Interviewer: What is the target?

Designer: A bacterial protein, possibly just one domain of it, annotated as containing the N-terminal domain of an F1/V1/A1 ATPase alpha/beta subunit. The site spans a helix near its N terminus, an exposed strand edge and neighboring loops.

Interviewer: The target sequence is MQDLEAVVRELGQTFRLKGTTAVGDVVLIMVDNPLTMLYGLVTGIERDASRLDEWWHLAMQLLSFPPQHAVWTLRTPQFTGREIFTMGGEKRFVKALDFGGQDGVTGNTIPTVVKKPTLRRIK

The starting design, a 68-residue minibinder, is NIIKLETKKYEGKTYLVLDAELTKINEKGEFKTLPVHVRFEQTEKNKKESYEMAFEIIESSLKLVNRL

A model of the two together, with the target as the first chain:
């Protein structure tokens, strides 16, 4: 418990983080018991229409091995990394990483190349 | 510190797989360990980059552990 909070508190000192989360983002994931750092590629963010409160299905391809798909049902502050939350009685945290525009490659978690945004002008 | 990098195949694709346990001894003499697991899809074009990304994650994670 204390260790997960400590990691979350220090993340911004060593990783570049985003304040928003979108499809195609790579998220850093902290789980507890045992404390573990994982990564996920966001494949979908869909409102759970069956609930009166605002809940979202965060779909991810988990970047551990072997490849696995996960869908977590979370509120906006939870999947944008503003809150530590619990699932099944265990603490978890998820926060999008800032790669400077590089994404979509499974396992690409730290950008090494700055993507040029407008190589082809259409408008 | 225990750091394992392996290439593995899954469903016709090749992956570089990082499994690490990063350890620091805190001010009280206690071990603090952070397991890290990540994979990178590896092709002939990105082989060097995939290792560079793995090492960047190791370095960033070690810096994080040292701040705890």
């Amino acid at each position: 418990m204390q260790d997960l909070e400590a990691v979350v508190r220090e993340l911004g000192q060593t990783f570049r983080l985003k304040g928003t989360t979108a499809v195609g983002d790579v998220v850093l994931i902290m789980v507890d018991n045992p404390l573990t750092m994982l990564y996920g590629l966001v494949t979908g963010i869909e409102r759970d229409a069956s609930r009166l409160d605002e809940w979202w299905h965060l779909a991810m391809q988990l970047l551990s091995f072997p490849p696995q798909h996960a869908v977590w049902t979370l509120r906006t502050p939870q999947f944008t990394g503003r809150e530590i939350f619990t699932m099944g009685g265990e603490k978890r945290f998820v926060k999008a990483l800032d790669f400077g525009g590089q994404d979509g490659v499974t396992g690409n978690t730290i950008p090494t190349v700055v993507k040029k945004p407008t190589l082809r002008r259409i408008k | 510190n225990i750091i394992k990098l392996e290439t593995k195949k899954y469903e016709g694709k090749t992956y570089l797989v990082l499994d690490a346990e990063l350890t620091k001894i805190n001010e009280k003499g206690e071990f603090k360990t952070l397991p890290v697991h990540v994979r990178f899809e590896q092709t002939e074009k990105n082989k060097k980059e995939s290792y560079e990304m793995a090492f960047e994650i190791i370095e960033s994670s070690l810096k994080l552990v040292n701040r705890l």

How should I read the results?

Designer: The structures are computed rather than measured, so every effect on binding is a prediction. Each candidate carries mutations in the binder and is compared with the template, the best design so far.

Interviewer: Take aspartate in place of Val38 and tyrosine in place of Arg39 and Phe40, in the binder's third strand. Val38 touches target Tyr39, Arg39 hydrogen-bonds to the backbone of target Leu62, Leu63 and Ser64, and Phe40 has no steady partner. Is this candidate preferred?

Designer: No, the template is predicted to bind better. The binder shifts, and its new Tyr39 hydrogen-bonds to target Gln61. Aspartate's charge may be unwelcome against the target's tyrosine ring, but the mutations can't be judged separately.

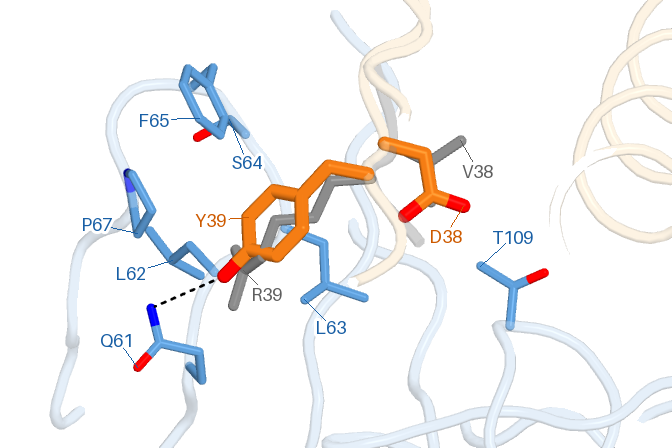
Tyrosine in place of Arg39 and aspartate in place of Val38 near target Gln61 to Phe65, with old side chains gray, new ones orange and target residues blue. Here and below, any dashes link polar atoms that lie close in one sampled model; the text goes by what most predictions agree on, which may be fewer bonds.

Interviewer: Next come phenylalanine in place of Tyr15, lysine in place of Arg39 and isoleucine in place of Leu68. Second-strand Tyr15 touches target Phe65, Arg39 the target's Leu63 loop, and terminal Leu68 target Ala6 and Val7. Should I expect a boost?

Designer: No, expect a large decline. No reliable bound arrangement emerges, so contacts can't explain why such conservative mutations fare poorly together.

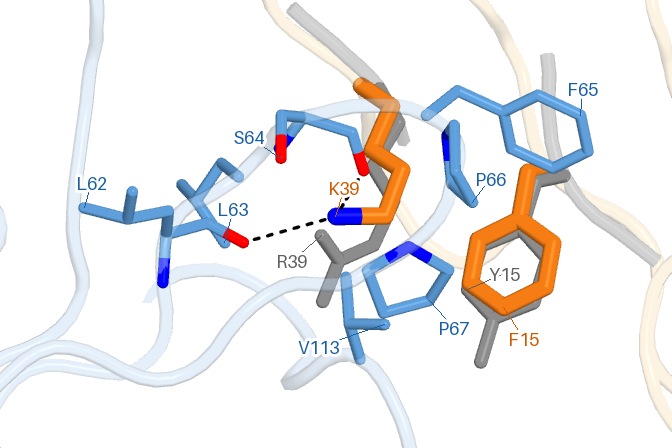
Lysine in place of Arg39 and phenylalanine in place of Tyr15, near target Leu62 to Pro67.

Interviewer: Does arginine in place of Lys63, a helix residue resting on target Thr14, disrupt association?

Designer: No, predicted association is essentially unaffected, and the template stays. Arginine only grazes Thr14; the two long, positive side chains seem interchangeable here.

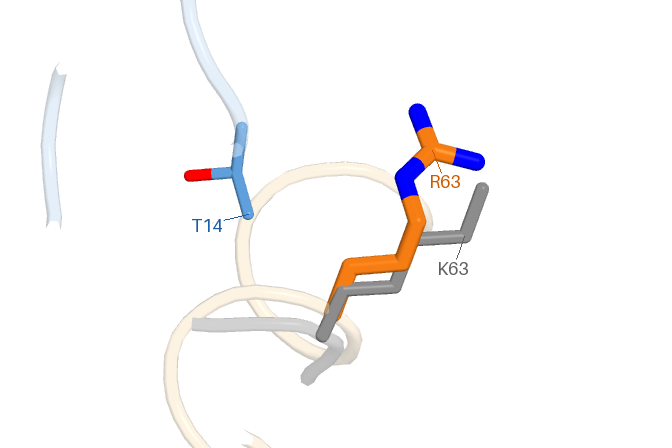
Arginine in place of Lys63, beside target Thr14.

Interviewer: Would threonine in place of Val17, which meets target Phe65 from the second strand, be preferred?

Designer: No, the model favors the template. Threonine still touches Phe65, but the binder shifts and its His37 loses a backbone hydrogen bond to target Met37. A hydroxyl probably suits that ring less than valine's methyl.

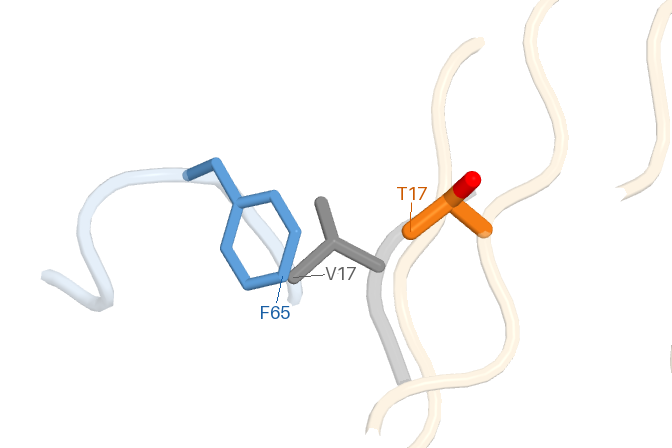
Threonine in place of Val17, beside target Phe65.

Interviewer: First-strand Tyr10 lies against target Phe65, Pro66 and Pro67. Should arginine in its place boost binding?

Designer: No, expect a steep decline. Arginine merely brushes Phe65, and binder Val17 loses that ring as the pose moves. A flexible, charged chain likely covers this nonpolar patch less well than an aromatic face.

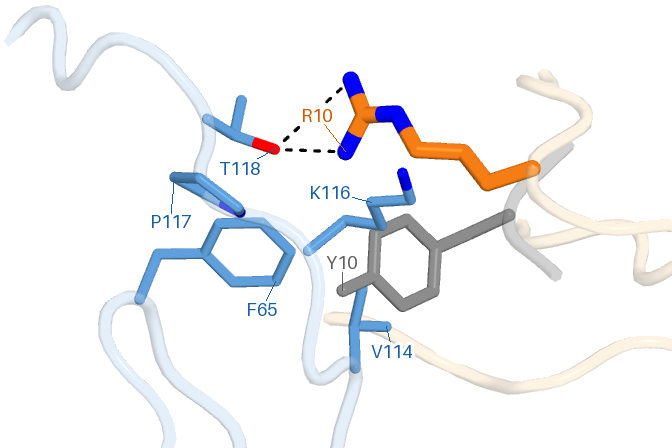
Arginine in place of Tyr10 near target Phe65, with the old binder overlaid on the new pose.

Interviewer: Does alanine in place of Arg39, with its hydrogen bonds to the target's Leu63 loop, disrupt association?

Designer: No, association is predicted to improve, making this the template. Alanine keeps the backbone bond to target Leu63 and sits against Ser64 and Phe65, while binder Val38 gains target Leu63 and binder Tyr15 gains target Pro67. A small side chain may let the strand settle more snugly.

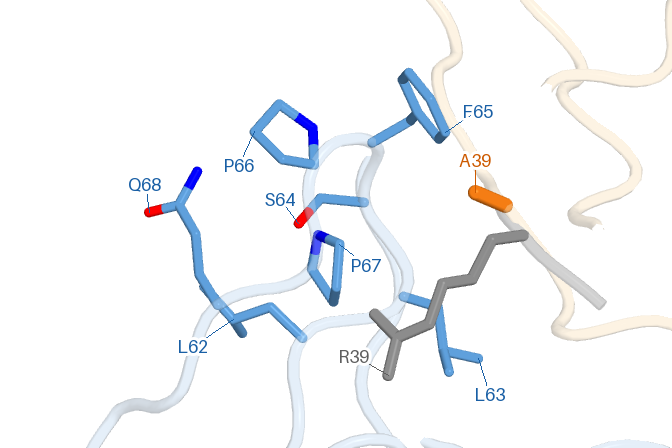
Alanine in place of Arg39, beside target Leu63, Ser64 and Phe65.

Interviewer: In this template's helix, Ser60 hydrogen-bonds with target Thr14 and touches target Phe15. Is alanine in its place preferred?

Designer: No, the template is expected to bind better. Alanine keeps Phe15 but loses the hydrogen bonding, so serine's hydroxyl probably helps anchor the helix.

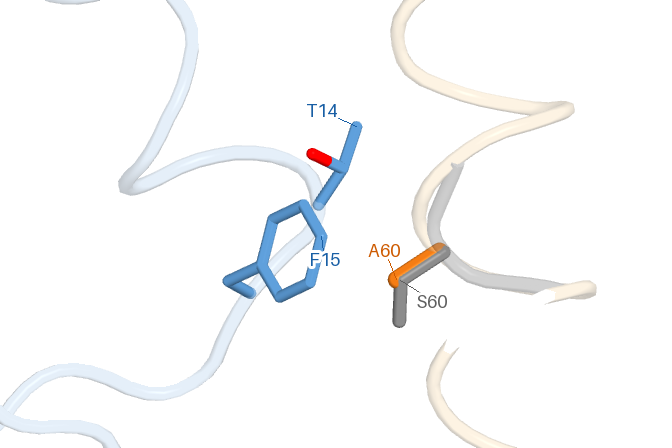
Alanine in place of Ser60 near target Thr14 and Phe15, with the old binder overlaid on the new pose.

Interviewer: Consider tryptophan in place of Tyr15, proline in place of Lys63 and tyrosine in place of Leu64. Tyr15 touches target Phe65 and Pro67, Lys63 target Thr14, and Leu64 target Glu10, Leu11, Thr14, Phe15 and Met37. Should I expect a boost?

Designer: No, expect a severe decline, with no dependable placement of the binder. Proline may break the helix, or the larger rings may not fit.

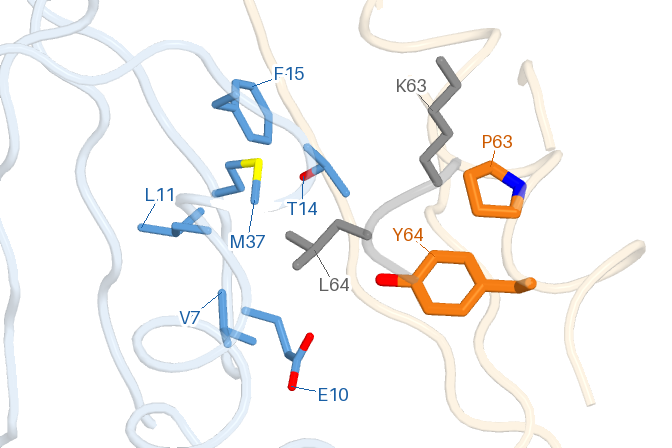
Tyrosine in place of Leu64 and proline in place of Lys63, overlaid on the earlier pose near target Leu11, Thr14 and Phe15.

Interviewer: Now phenylalanine in place of Pro35, isoleucine in place of Ser50 and arginine in place of Lys63. Third-strand Pro35 pairs with target Met37's backbone; in the helix, Ser50 skims target Thr109 and Lys63 touches target Thr14. Is association disrupted?

Designer: No, the prediction is stronger association, and all three enter the template. Phe35 touches target Pro34 and Thr36 and adds a backbone bond to target Leu35. Ile50 has no steady partner, and Arg63 makes only light contact. Supplying the backbone NH that proline lacks plausibly extends the strand pairing, though that mutation isn't isolated.

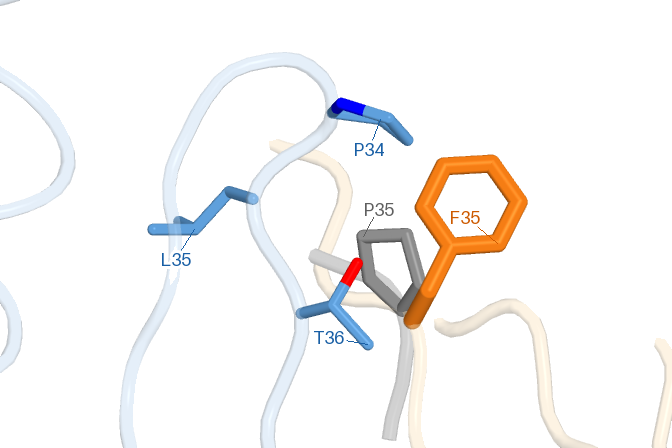
Phenylalanine in place of Pro35, beside target Pro34, Leu35 and Thr36.

Interviewer: Would valine in place of Ile57, a helix residue against target Tyr39, be preferred?

Designer: No, neither is predicted to bind better, so isoleucine stays. Valine still reaches Tyr39, suggesting the extra carbon matters little.

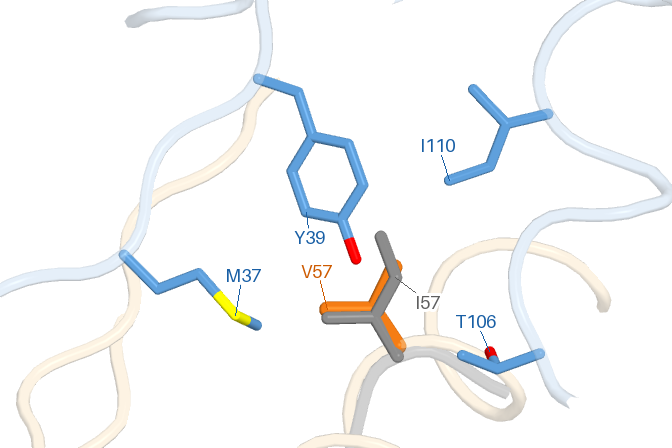
Valine in place of Ile57, near target Met37 and Tyr39.

Interviewer: Along the third strand, take glutamine in place of Val36 and Ala39, and proline in place of Glu41. Val36 touches target Met37, Ala39 target Leu63 to Phe65, and Glu41 nothing steadily. Should binding rise?

Designer: No, expect a decline. The glutamines hydrogen-bond to target Tyr39 and Ser64, but give up target Met37 and Phe65. Those new bonds may not repay the lost nonpolar contact, and proline could strain the strand.

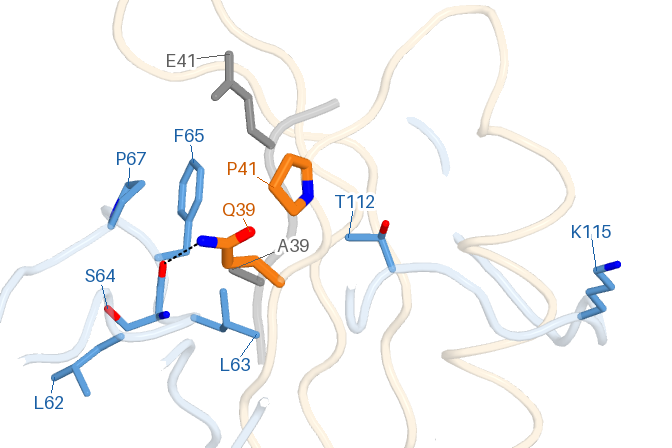
Glutamine in place of Ala39 and proline in place of Glu41, near target Leu63, Ser64 and Phe65.

Interviewer: Does arginine in place of Glu56, a helix residue just reaching target Thr109, disrupt association?

Designer: No, modeled association is about the same, and the template stands. Arginine finds no lasting partner, so charge at this peripheral position seems unimportant.

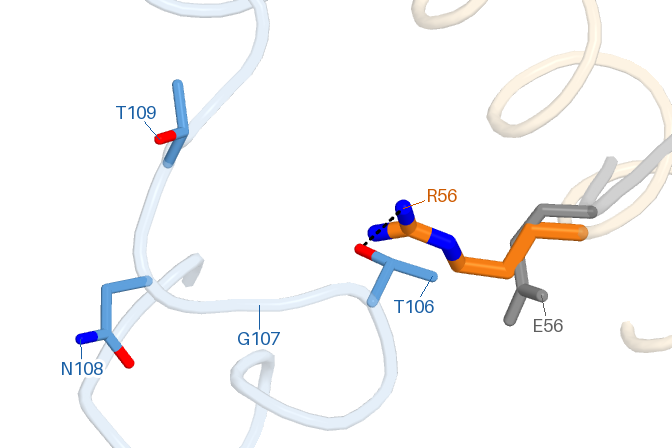
Arginine in place of Glu56, near target Thr106 to Thr109.

Interviewer: What about tyrosine in place of Leu34, phenylalanine in place of His37 and glutamine in place of Arg67? Leu34 touches target Leu35 to Met37; His37 bonds to the backbone of target Met37 and Phe65; Arg67 forms a salt bridge with target Glu10. Is that preferred?

Designer: No, the two are predicted to bind similarly, so the template stays. Tyr34 keeps only Leu35, Phe37 retains the Met37 bond but loses Phe65, and the salt bridge disappears. Gains elsewhere, including binder Met53 against target Phe99, may compensate.

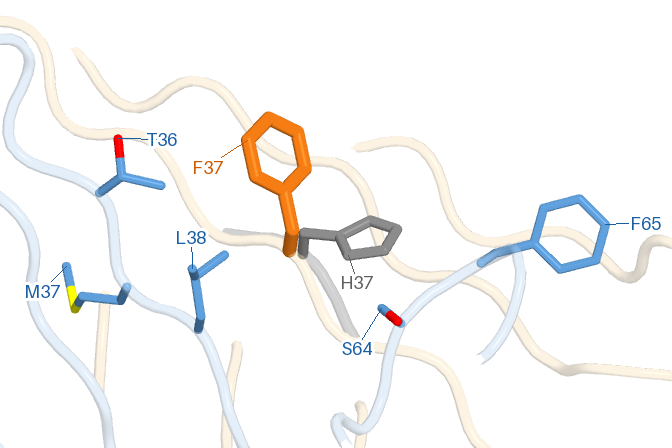
Phenylalanine in place of His37, near target Met37, Leu38 and Phe65.

Interviewer: Take glutamate in place of Lys9, phenylalanine in place of Lys24 and arginine in place of Met53. First-strand Lys9 grazes target Phe65, second-strand Lys24 has no steady partner, and Met53, in the helix, touches target Ile110 and Pro111. Should I expect a boost?

Designer: Yes, a boost is likely, and this becomes the template. Glu9 still only grazes Phe65, but Phe24 meets target Asp3 and Leu35, and Arg53 lies against target Phe99 and Val105, hydrogen-bonding to Phe99's backbone. Binder Asn26 also bonds to target Asp3, and binder Glu27 forms a salt bridge with target Arg9. The broader footprint probably helps, though the credit can't be divided.

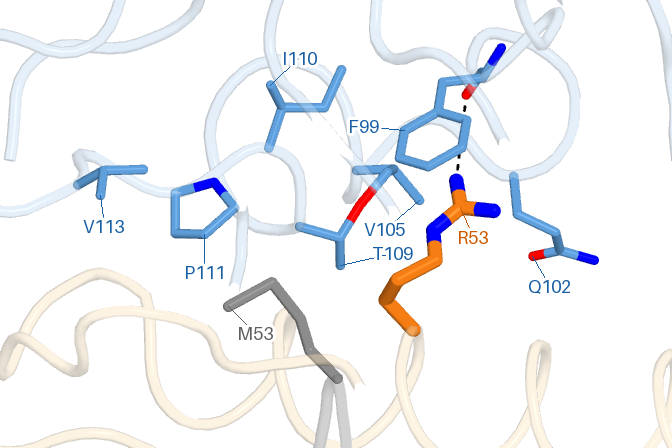
Arginine in place of Met53, near target Phe99, Val105 and Pro111.

Interviewer: Next are proline in place of Glu9, aspartate in place of Glu11 and tyrosine in place of Phe40. Glu9 skims target Phe65, Glu11 sits in a loop without a steady partner, and Phe40 now touches target Pro111. Is association disrupted?

Designer: No, it is predicted to hold about level, and the template remains. Tyr40 trades Pro111 for a glancing contact with target Leu63, while the other two stay marginal. These positions probably contribute little.

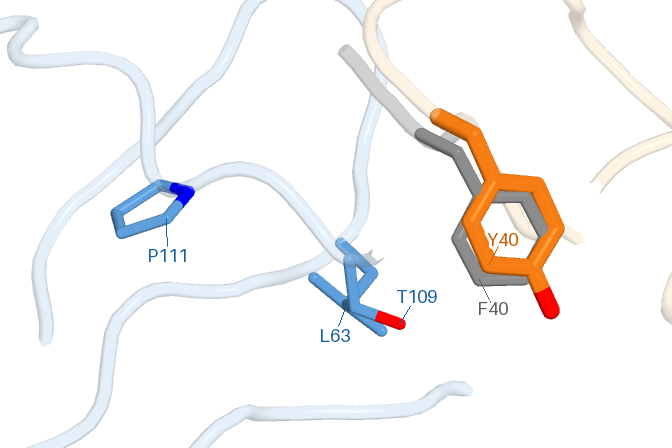
Tyrosine in place of Phe40, near target Leu63 and Pro111.

Interviewer: Consider phenylalanine in place of Tyr15, valine in place of Phe35 and leucine in place of Glu49. Tyr15 touches target Phe65, Pro67 and Val114; Phe35 lies along target Pro34 to Met37; Glu49, in the helix, meets target Gly104. Is this preferred?

Designer: No, neither has a predicted edge, so the template stays. Binder Phe15 keeps Phe65 and Pro67, Leu49 keeps Gly104, and Val35 preserves the backbone bonds. That suggests position 35 matters more for its backbone than its ring.

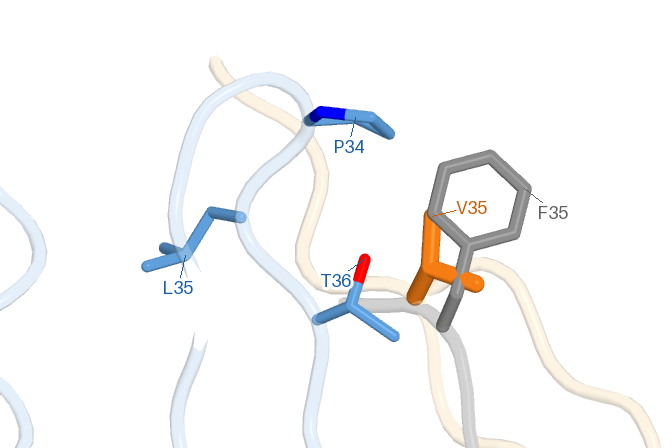
Valine in place of Phe35, beside target Pro34, Leu35 and Thr36.

Interviewer: Which design is best overall?

Designer: The one carrying Glu9, Phe24, Phe35, Ala39, Ile50, Arg53 and Arg63. It is predicted to bind far better than the start, with a confidently modeled interface.

Its sequence is NIIKLETKEYEGKTYLVLDAELTFINEKGEFKTLFVHVAFEQTEKNKKEIYERAFEIIESSLRLVNRL

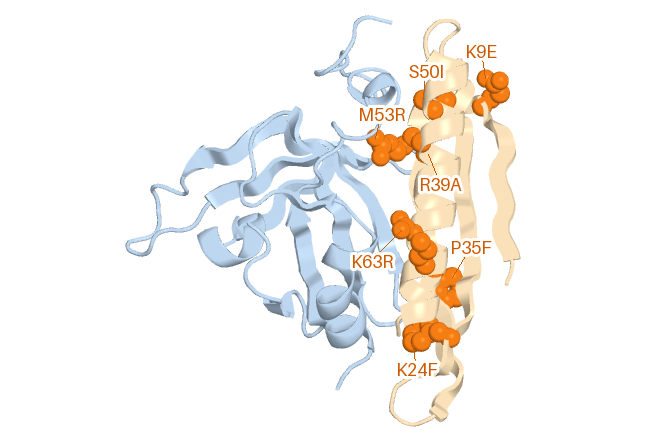
The final complex, with the target pale blue, the binder pale orange and side chains that differ from the start as orange spheres.

Interviewer: So what does this target want from a binder?

Designer: The predictions favor a strand paired with target Leu35 to Met37, with a backbone NH available at binder position 35, and a small side chain at 39 beside the target's Leu63 loop. Target Phe65 and its neighboring prolines suit aromatic rings at binder positions 10 and 15 and a nonpolar residue at 17.

On the binder's helix, they favor serine at 60 for target Thr14 and a branched nonpolar residue at 57 for target Tyr39, with Leu64 retained against the target's helix. Binder Phe24 and Arg53 appear to extend the interface, though they arrive together.

They disfavor charge at binder position 10, polarity at 17 and losing the hydroxyl at 60. Less certainly, since the evidence comes from combined mutations, they argue against bulk at 39 or 64, charge at 38 and proline within the helix.